# Editing a nanobody against a *Rhodococcus* DUF6197 family protein

Target, the DUF6197 family protein or one domain of it: MSTGMRLDISAVLNEAAEAIEREGWGQGEYRNPRTGCLCALGAIRVATGVDQDQERIRDYFKAVDALVKHVGDVAVWNDETDRTQAEVVAKLREAAKGCEVSL

Starting binder, a 120-residue nanobody: QVQLVESGGGLVQPGGSLRLSCAASGFTLSKKLMSWVRQAPGEGFEWVSSINKDGKTADGDSAKGRFTTSRDDAKNTLYLQMSNLQPEDTGVYYCATDENWPSRWGFDSWGQGTQVTVSS

Residues are numbered sequentially along each chain, not by an antibody scheme. All structures and changes in binding described here are computed, and none has been measured.

The site combines helical target residues, including R45, E55, I57, R58, F61 and V64, with the loop around target Y30. In the starting model, binder L33 lies against target I57, and binder W47, W105 and F107 surround target F61. Binder K56, D61 and D98 form salt bridges with target E55, K62 and R45, respectively. Each mutant is built on and compared with the baseline, the best design so far.

## D98S/W101H/P102L

In CDR3, D98 pairs with target R45, W101 has no steady partner, and P102 grazes target G28 and Y30. The mutant is predicted to destabilize the complex, and the starting design remains the baseline. No reliable pose emerges, so the loss cannot be traced to a contact.

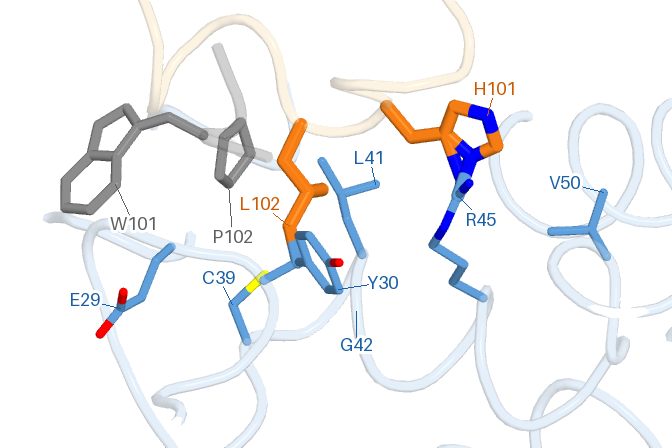
P102L and W101H are shown near target Y30, L41 and R45, with old side chains gray, new ones orange and target residues blue. Dashes in these pictures mark polar contacts in a single prediction; a bond that most other predictions lack is treated as absent in the text.

## S50T/S103G/F107I

S50 in CDR2 brushes target I57 and F61. In CDR3, S103 brushes target L41 and A75, and F107 rests on target F61. The predicted effect is destabilizing, with no dependable pose. Losing an aromatic partner for target F61 may contribute.

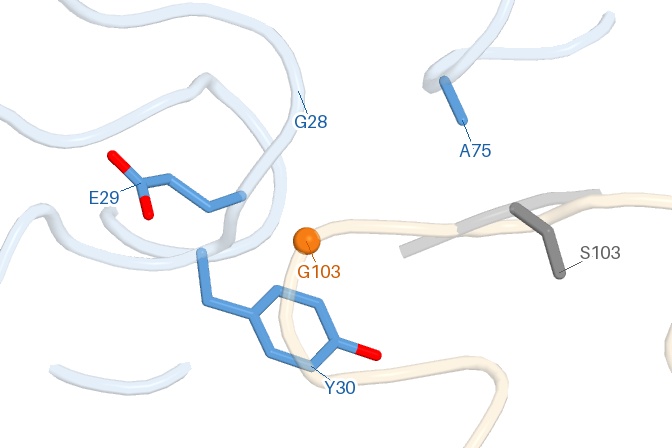
S103G is laid onto the baseline pose near target G28, E29, Y30 and A75.

## L33S/S35Q/P102N/R104K

In CDR1, L33 contacts target I57 and S35 skims target F61. P102 lies near the target's Y30 loop, and R104 near target D73 and A75. These edits are predicted to destabilize the complex and leave its arrangement uncertain. Polar serine is plausibly a poor substitute for leucine beside an isoleucine.

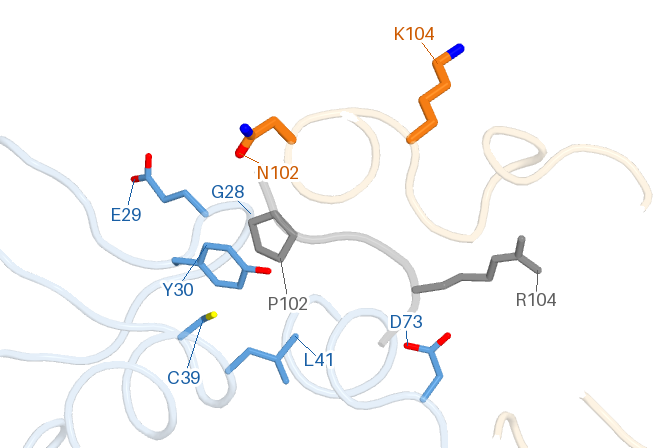
P102N and R104K are laid onto the baseline pose near target Y30, L41 and D73.

## K32R/D98S/W101F

Neither K32 in CDR1 nor W101 touches the target steadily, while D98 pairs with target R45. Predicted stability is essentially unchanged, and the baseline stays. R32 finds no partner, S98 grazes target Y30, and F101 grazes target G28. The D98 salt bridge thus appears dispensable, at least alongside these other edits.

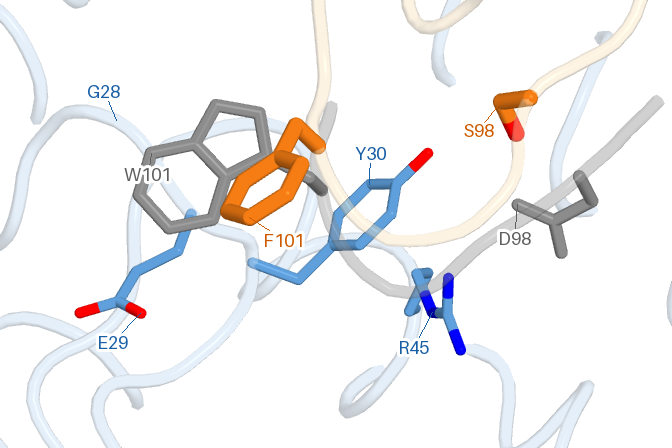
W101F and D98S are shown with target G28, E29, Y30 and R45.

## E99H/P102L/R104M

E99 in CDR3 has no steady contact, P102 skims target G28 and Y30, and R104 skims target D73 and A75. The combination is predicted to destabilize the complex. Its pose is unreliable, and the faint original contacts do not explain the result.

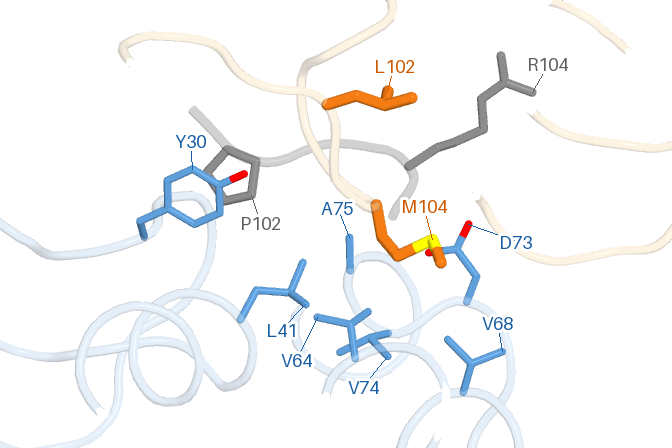
R104M and P102L are shown with target Y30, L41, D73 and A75.

## S35E/D98G/P102I/S103G

D98 holds target R45, while S35, P102 and S103 lightly touch target F61, Y30 and L41, respectively. Destabilization is predicted, without a trustworthy pose. The new glycines may loosen CDR3, and glutamate may be ill suited to the nonpolar surroundings of target F61.

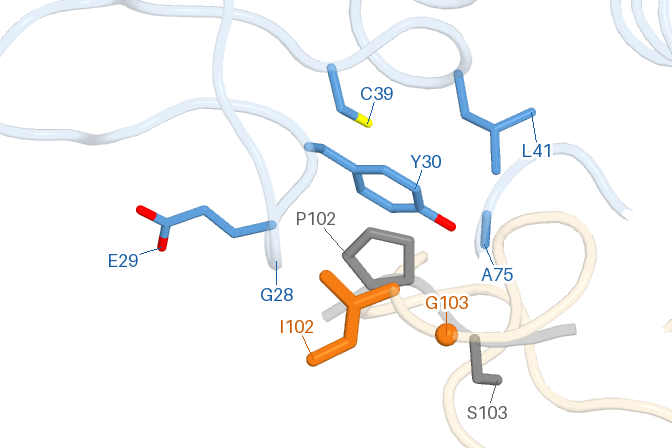
P102I and S103G are shown with target G28, Y30, L41 and A75.

## L33M/K56T/S103Y

L33 meets target I57, K56 in CDR2 pairs with target E55, and S103 brushes target L41 and A75. The mutant is predicted to form a less stable complex and cannot be placed with confidence. Threonine cannot keep the salt bridge, which is one possible cost.

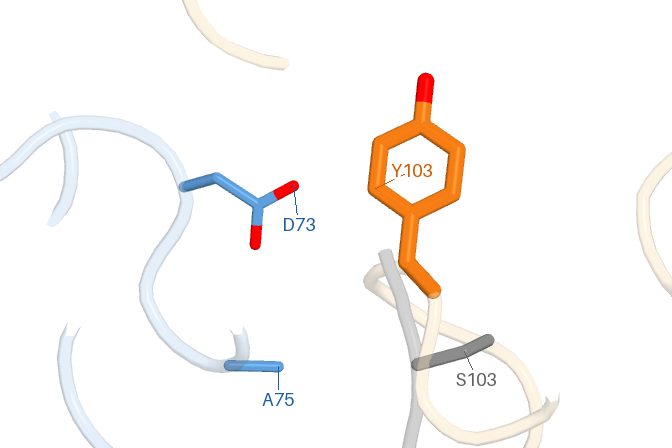
S103Y is shown with target D73 and A75.

## L33D/G106P/F107Y

L33 and F107 lie against target I57 and F61, and the backbone of G106 in CDR3 hydrogen-bonds to target Y30. The edits are predicted to destabilize the complex, and the pose is uncertain. Aspartate would put a charge beside a nonpolar residue, and proline restricts the backbone and lacks an amide hydrogen.

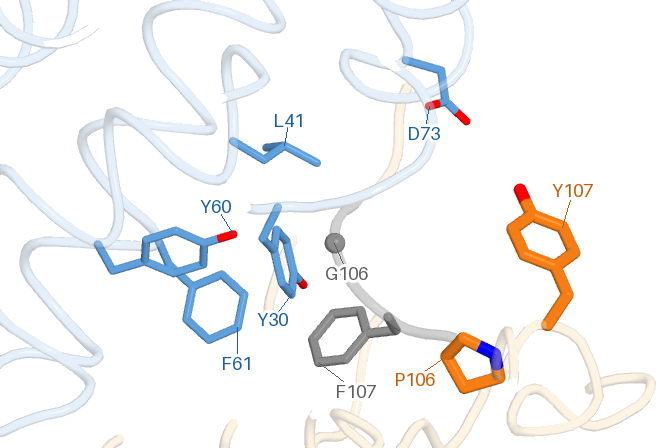
F107Y and G106P are laid onto the baseline pose near target Y30, Y60 and F61.

## A58G/P102L/R104K/G106R

A58 in CDR2 grazes target I57, P102 and R104 graze target Y30 and A75, respectively, and G106 bonds to target Y30. The prediction is a less stable complex with no settled pose, so the starting design is still the baseline. Arginine may be too bulky for a position that holds glycine.

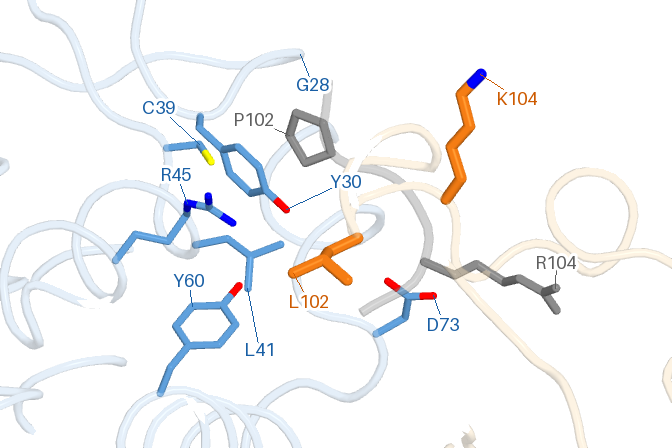
P102L and R104K are laid onto the baseline pose near target Y30, L41 and D73.

## D98L/W101F/R104F

D98 pairs with target R45, W101 has no steady partner, and R104 skims target D73 and A75. This mutant is predicted to stabilize the complex and becomes the baseline.

L98 lies against target R45 and Y60, while F101 and F104 only brush target Y30 and A75. Binder L33 gains contact with target Q54, and the salt bridge from binder D61 to target K62 is lost. Leucine probably suits the tyrosine ring and the aliphatic part of the arginine, although no mutant isolates its effect.

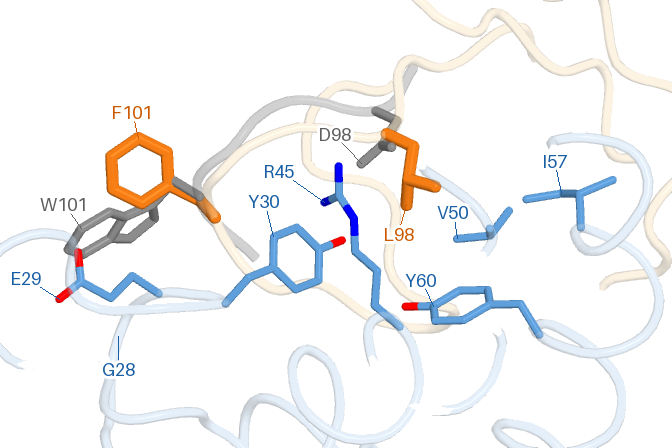
D98L and W101F are shown with target Y30, R45, I57 and Y60.

## K32Y/N52S/A58T

K32 has no steady contact. In CDR2, N52 touches and hydrogen-bonds to target Q54, and A58 now sits against target E55. Stabilization is predicted, and all three edits are carried forward.

Y32 has no lasting partner. S52 keeps contact with target Q54 without the hydrogen bond, and T58 lies against target I57 and R58. Binder K53 gains contact and a backbone hydrogen bond with target Q54, and binder S50 settles against target I57. CDR2 appears to fit the helix more closely.

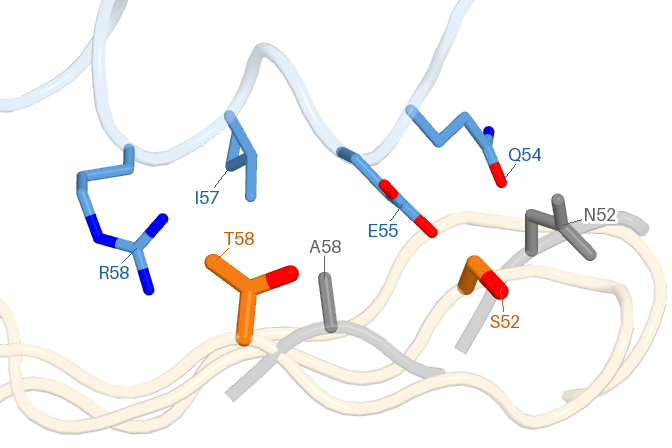
A58T and N52S are shown with target Q54, E55, I57 and R58.

## S50T/L98I/P102Y

S50 contacts target I57, L98 contacts target R45 and Y60, and P102 now rests on target E29 and Y30. The mutant is predicted to destabilize the complex strongly and is set aside.

T50 still meets target I57. I98 moves from target Y60 to V50 and I57, with a backbone hydrogen bond to target R45. Y102 spreads across the target loop and hydrogen-bonds to target G28 and D79. Binder S52 and F101 lose target Q54 and E29, respectively. The new contacts may come at the expense of the surrounding fit.

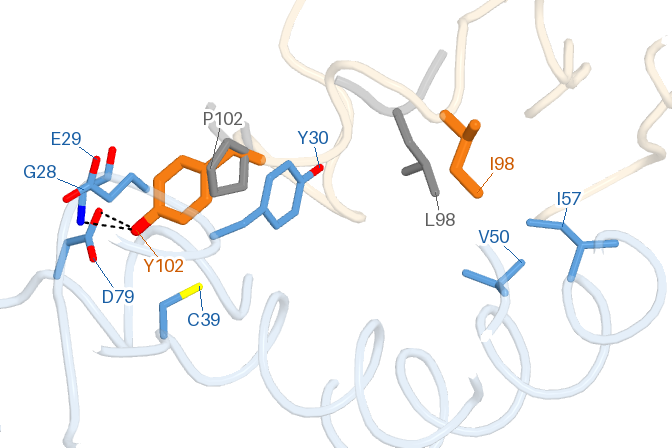
P102Y and L98I are shown with target G28, Y30, V50, I57 and D79.

## T58Y/L98W/D108W

T58 touches target I57 and R58, L98 touches target R45 and Y60, and D108 in CDR3 grazes target Y30. The edits are predicted to destabilize the complex and are not kept.

The pose shifts. Y58 meets target Q54, E55 and I57, W98 adds target V50, I57 and a hydrogen bond to target D51, and W108 has no steady partner. Binder W105 leaves target F61 and V64, and binder G106 loses its bond to target Y30. The larger rings probably displace the nanobody.

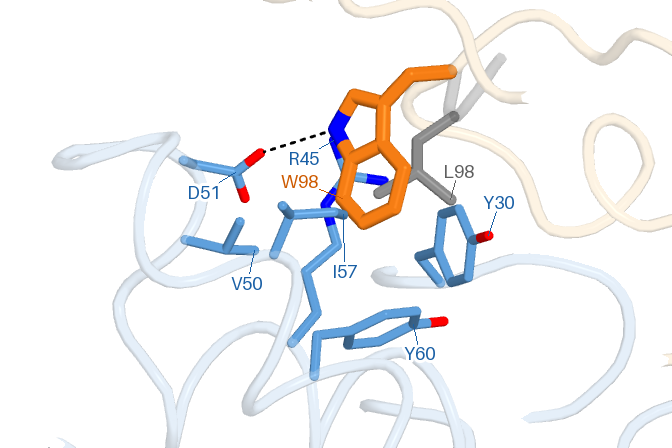
L98W is shown with target R45, V50, D51, I57 and Y60.

## T58A/E99K/P102R

T58 lies against target I57 and R58, E99 now has a backbone hydrogen bond to target R45, and P102 contacts target E29 and Y30. A large destabilization is predicted, and the baseline stands.

A58 retains only faint contact, and K99 merely skims target Y30. R102 lies along the target loop, bonds to target Y30 and pairs with target D79, while binder F101 loses target E29. Added positive charge near target R45 may outweigh the new salt bridge.

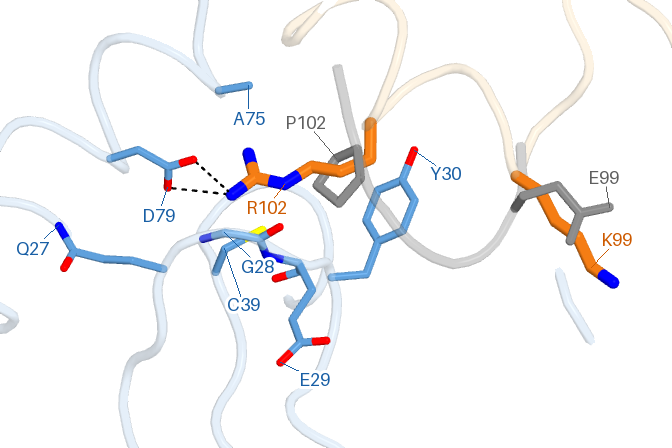
P102R and E99K are shown with target G28, E29, Y30 and D79.

## K56Y/P102F/F104Y/W105K

K56 pairs with target E55. In CDR3, P102 touches target E29 and Y30, F104 touches target D73, and W105 covers target F61 and V64. The complex is predicted to be much less stable, and the edits are dropped.

In a shifted pose, Y56 and K105 have no steady partners. F102 meets target Y30 and L41, and Y104 spans the target loop, A75 and D79. Binder L98 gains target I57, but binder E99 and G106 lose their backbone hydrogen bonds. Removing both a salt bridge and the cover over target F61 probably costs more than the new rings supply.

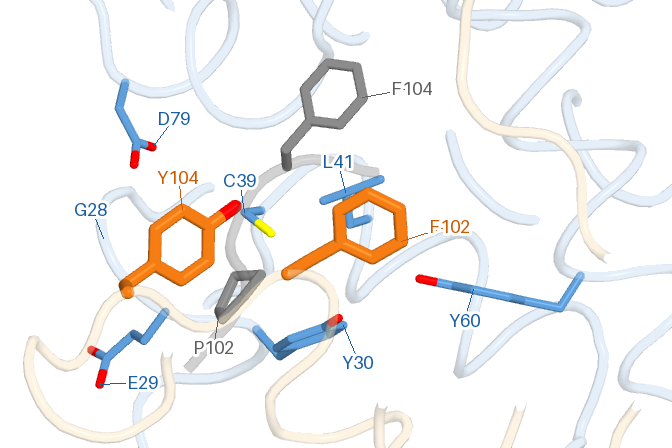
P102F and F104Y are shown with target Y30, L41, Y60 and D79.

## L33M/K53L/F107R

L33 contacts target Q54 and I57, K53 contacts and bonds to target Q54, and F107 rests on target F61. The mutant is predicted to destabilize the complex markedly and is not retained.

The pose shifts, with M33 keeping its partners and L53 keeping only the backbone bond. R107 leaves target F61 and brushes target V76 and D79. Binder E99 trades its backbone bond to target R45 for a salt bridge, while binder F101 and P102 lose target E29. Lost nonpolar contact at target F61 is a likely contributor.

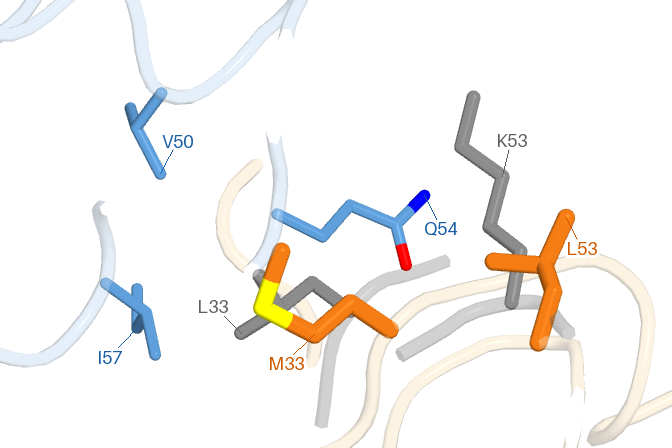
L33M and K53L are shown with target V50, Q54 and I57.

## S35I/P102E/F104Q/W105A

S35 skims target F61, P102 touches target E29 and Y30, F104 touches target D73, and W105 covers target F61 and V64. The combination is predicted to stabilize the complex and becomes the baseline.

The pose shifts. E102 pairs with target R45, hydrogen-bonds to target Y60, and lies against target Y30, L41 and Y60. Binder E99 also pairs with target R45, replacing its backbone bond. Q104 meets target V76, and A105 grazes target G28. Binder I35, L98 and F101 now contact target F61. Acidic partners for the arginine and replacement cover for target F61 probably compensate for the tryptophan, though the edits cannot be credited separately.

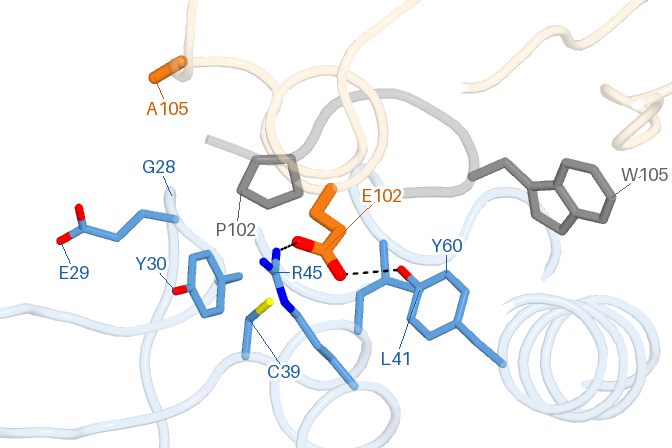
P102E and W105A are shown with target G28, Y30, L41, R45 and Y60.

## S50R/F101M/S103P

S50 contacts target I57, F101 contacts target Y60, F61 and V64, and S103 hydrogen-bonds to the backbone of target G28. Strong destabilization is predicted, with no reliable pose, and the baseline is kept. Arginine may crowd target I57, methionine lacks the ring, and proline cannot donate a hydrogen bond.

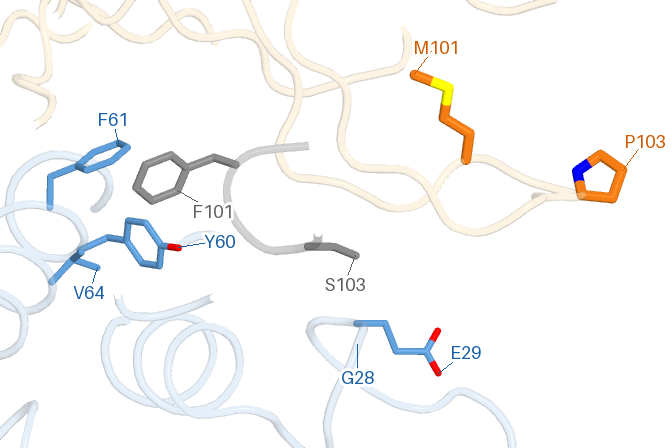
F101M and S103P are laid onto the baseline pose near target G28, Y60, F61 and V64.

## L33I/E99Y/F101L/S103T

L33 touches target Q54 and I57, and E99 touches target Y30 and pairs with target R45. F101 covers target Y60, F61 and V64, and S103 bonds to target G28. The mutant is predicted to destabilize the complex substantially and is discarded.

I33 keeps only target Q54, Y99 only target Y30, and L101 only target F61. T103 touches target E29 without the hydrogen bond. Every edit gives up an interaction, so the cost is probably shared.

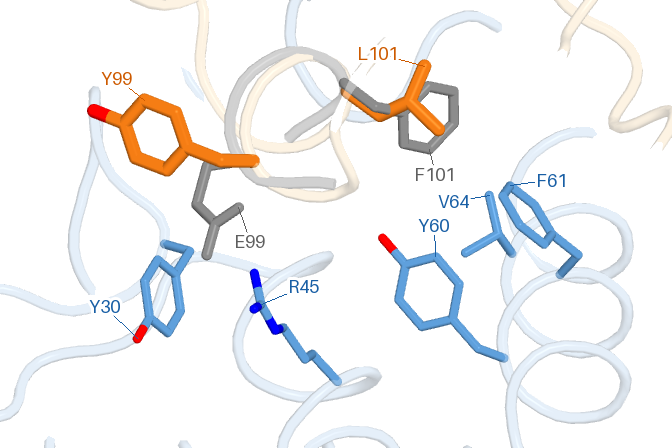
F101L and E99Y are shown with target Y30, R45, Y60, F61 and V64.

## The final design and the target's preferences

The best design carries K32Y/S35I/N52S/A58T/D98L/W101F/P102E/R104Q/W105A. It is predicted to form a far more stable complex than the starting nanobody, with moderate confidence in the modelled interface.

Final sequence: QVQLVESGGGLVQPGGSLRLSCAASGFTLSKYLMIWVRQAPGEGFEWVSSISKDGKTTDGDSAKGRFTTSRDDAKNTLYLQMSNLQPEDTGVYYCATLENFESQAGFDSWGQGTQVTVSS

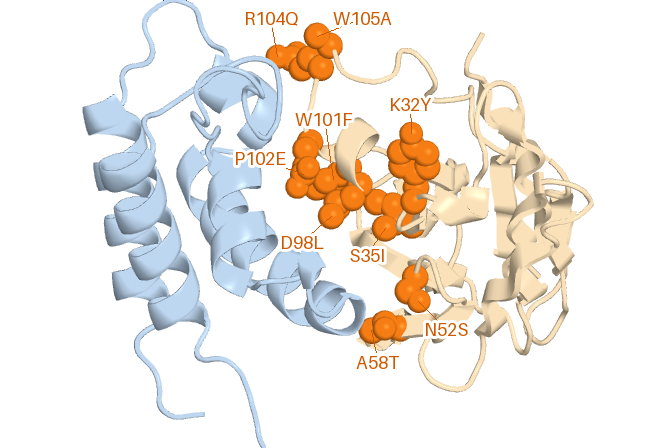
The whole final complex is shown with the target pale blue, the binder pale orange, and side chains that differ from the start as orange spheres.

Because the edits come in groups, preferences at single positions are inferences. The predictions favor nonpolar cover over target I57, Y60, F61 and V64, supplied by binder L33, I35, W47, L98 and F101. They favor glutamates at binder positions 99 and 102 facing target R45. Small polar side chains suit the remaining contacts: binder S50, S52 and T58 along the helix from target Q54 to R58, and binder S103 at the backbone of target G28. The backbones of binder K53 and D59 add hydrogen bonds to target Q54 and R58.

The predictions disfavor mutants that replace binder L33 or F107, put positive charge at 99 or 102, place large rings at 58, 98 or 102, or shrink F101. Extra contacts alone are a poor guide, since several mutants gain them while losing predicted stability. What the models favor is complementary charge at target R45 together with close nonpolar contact around target F61.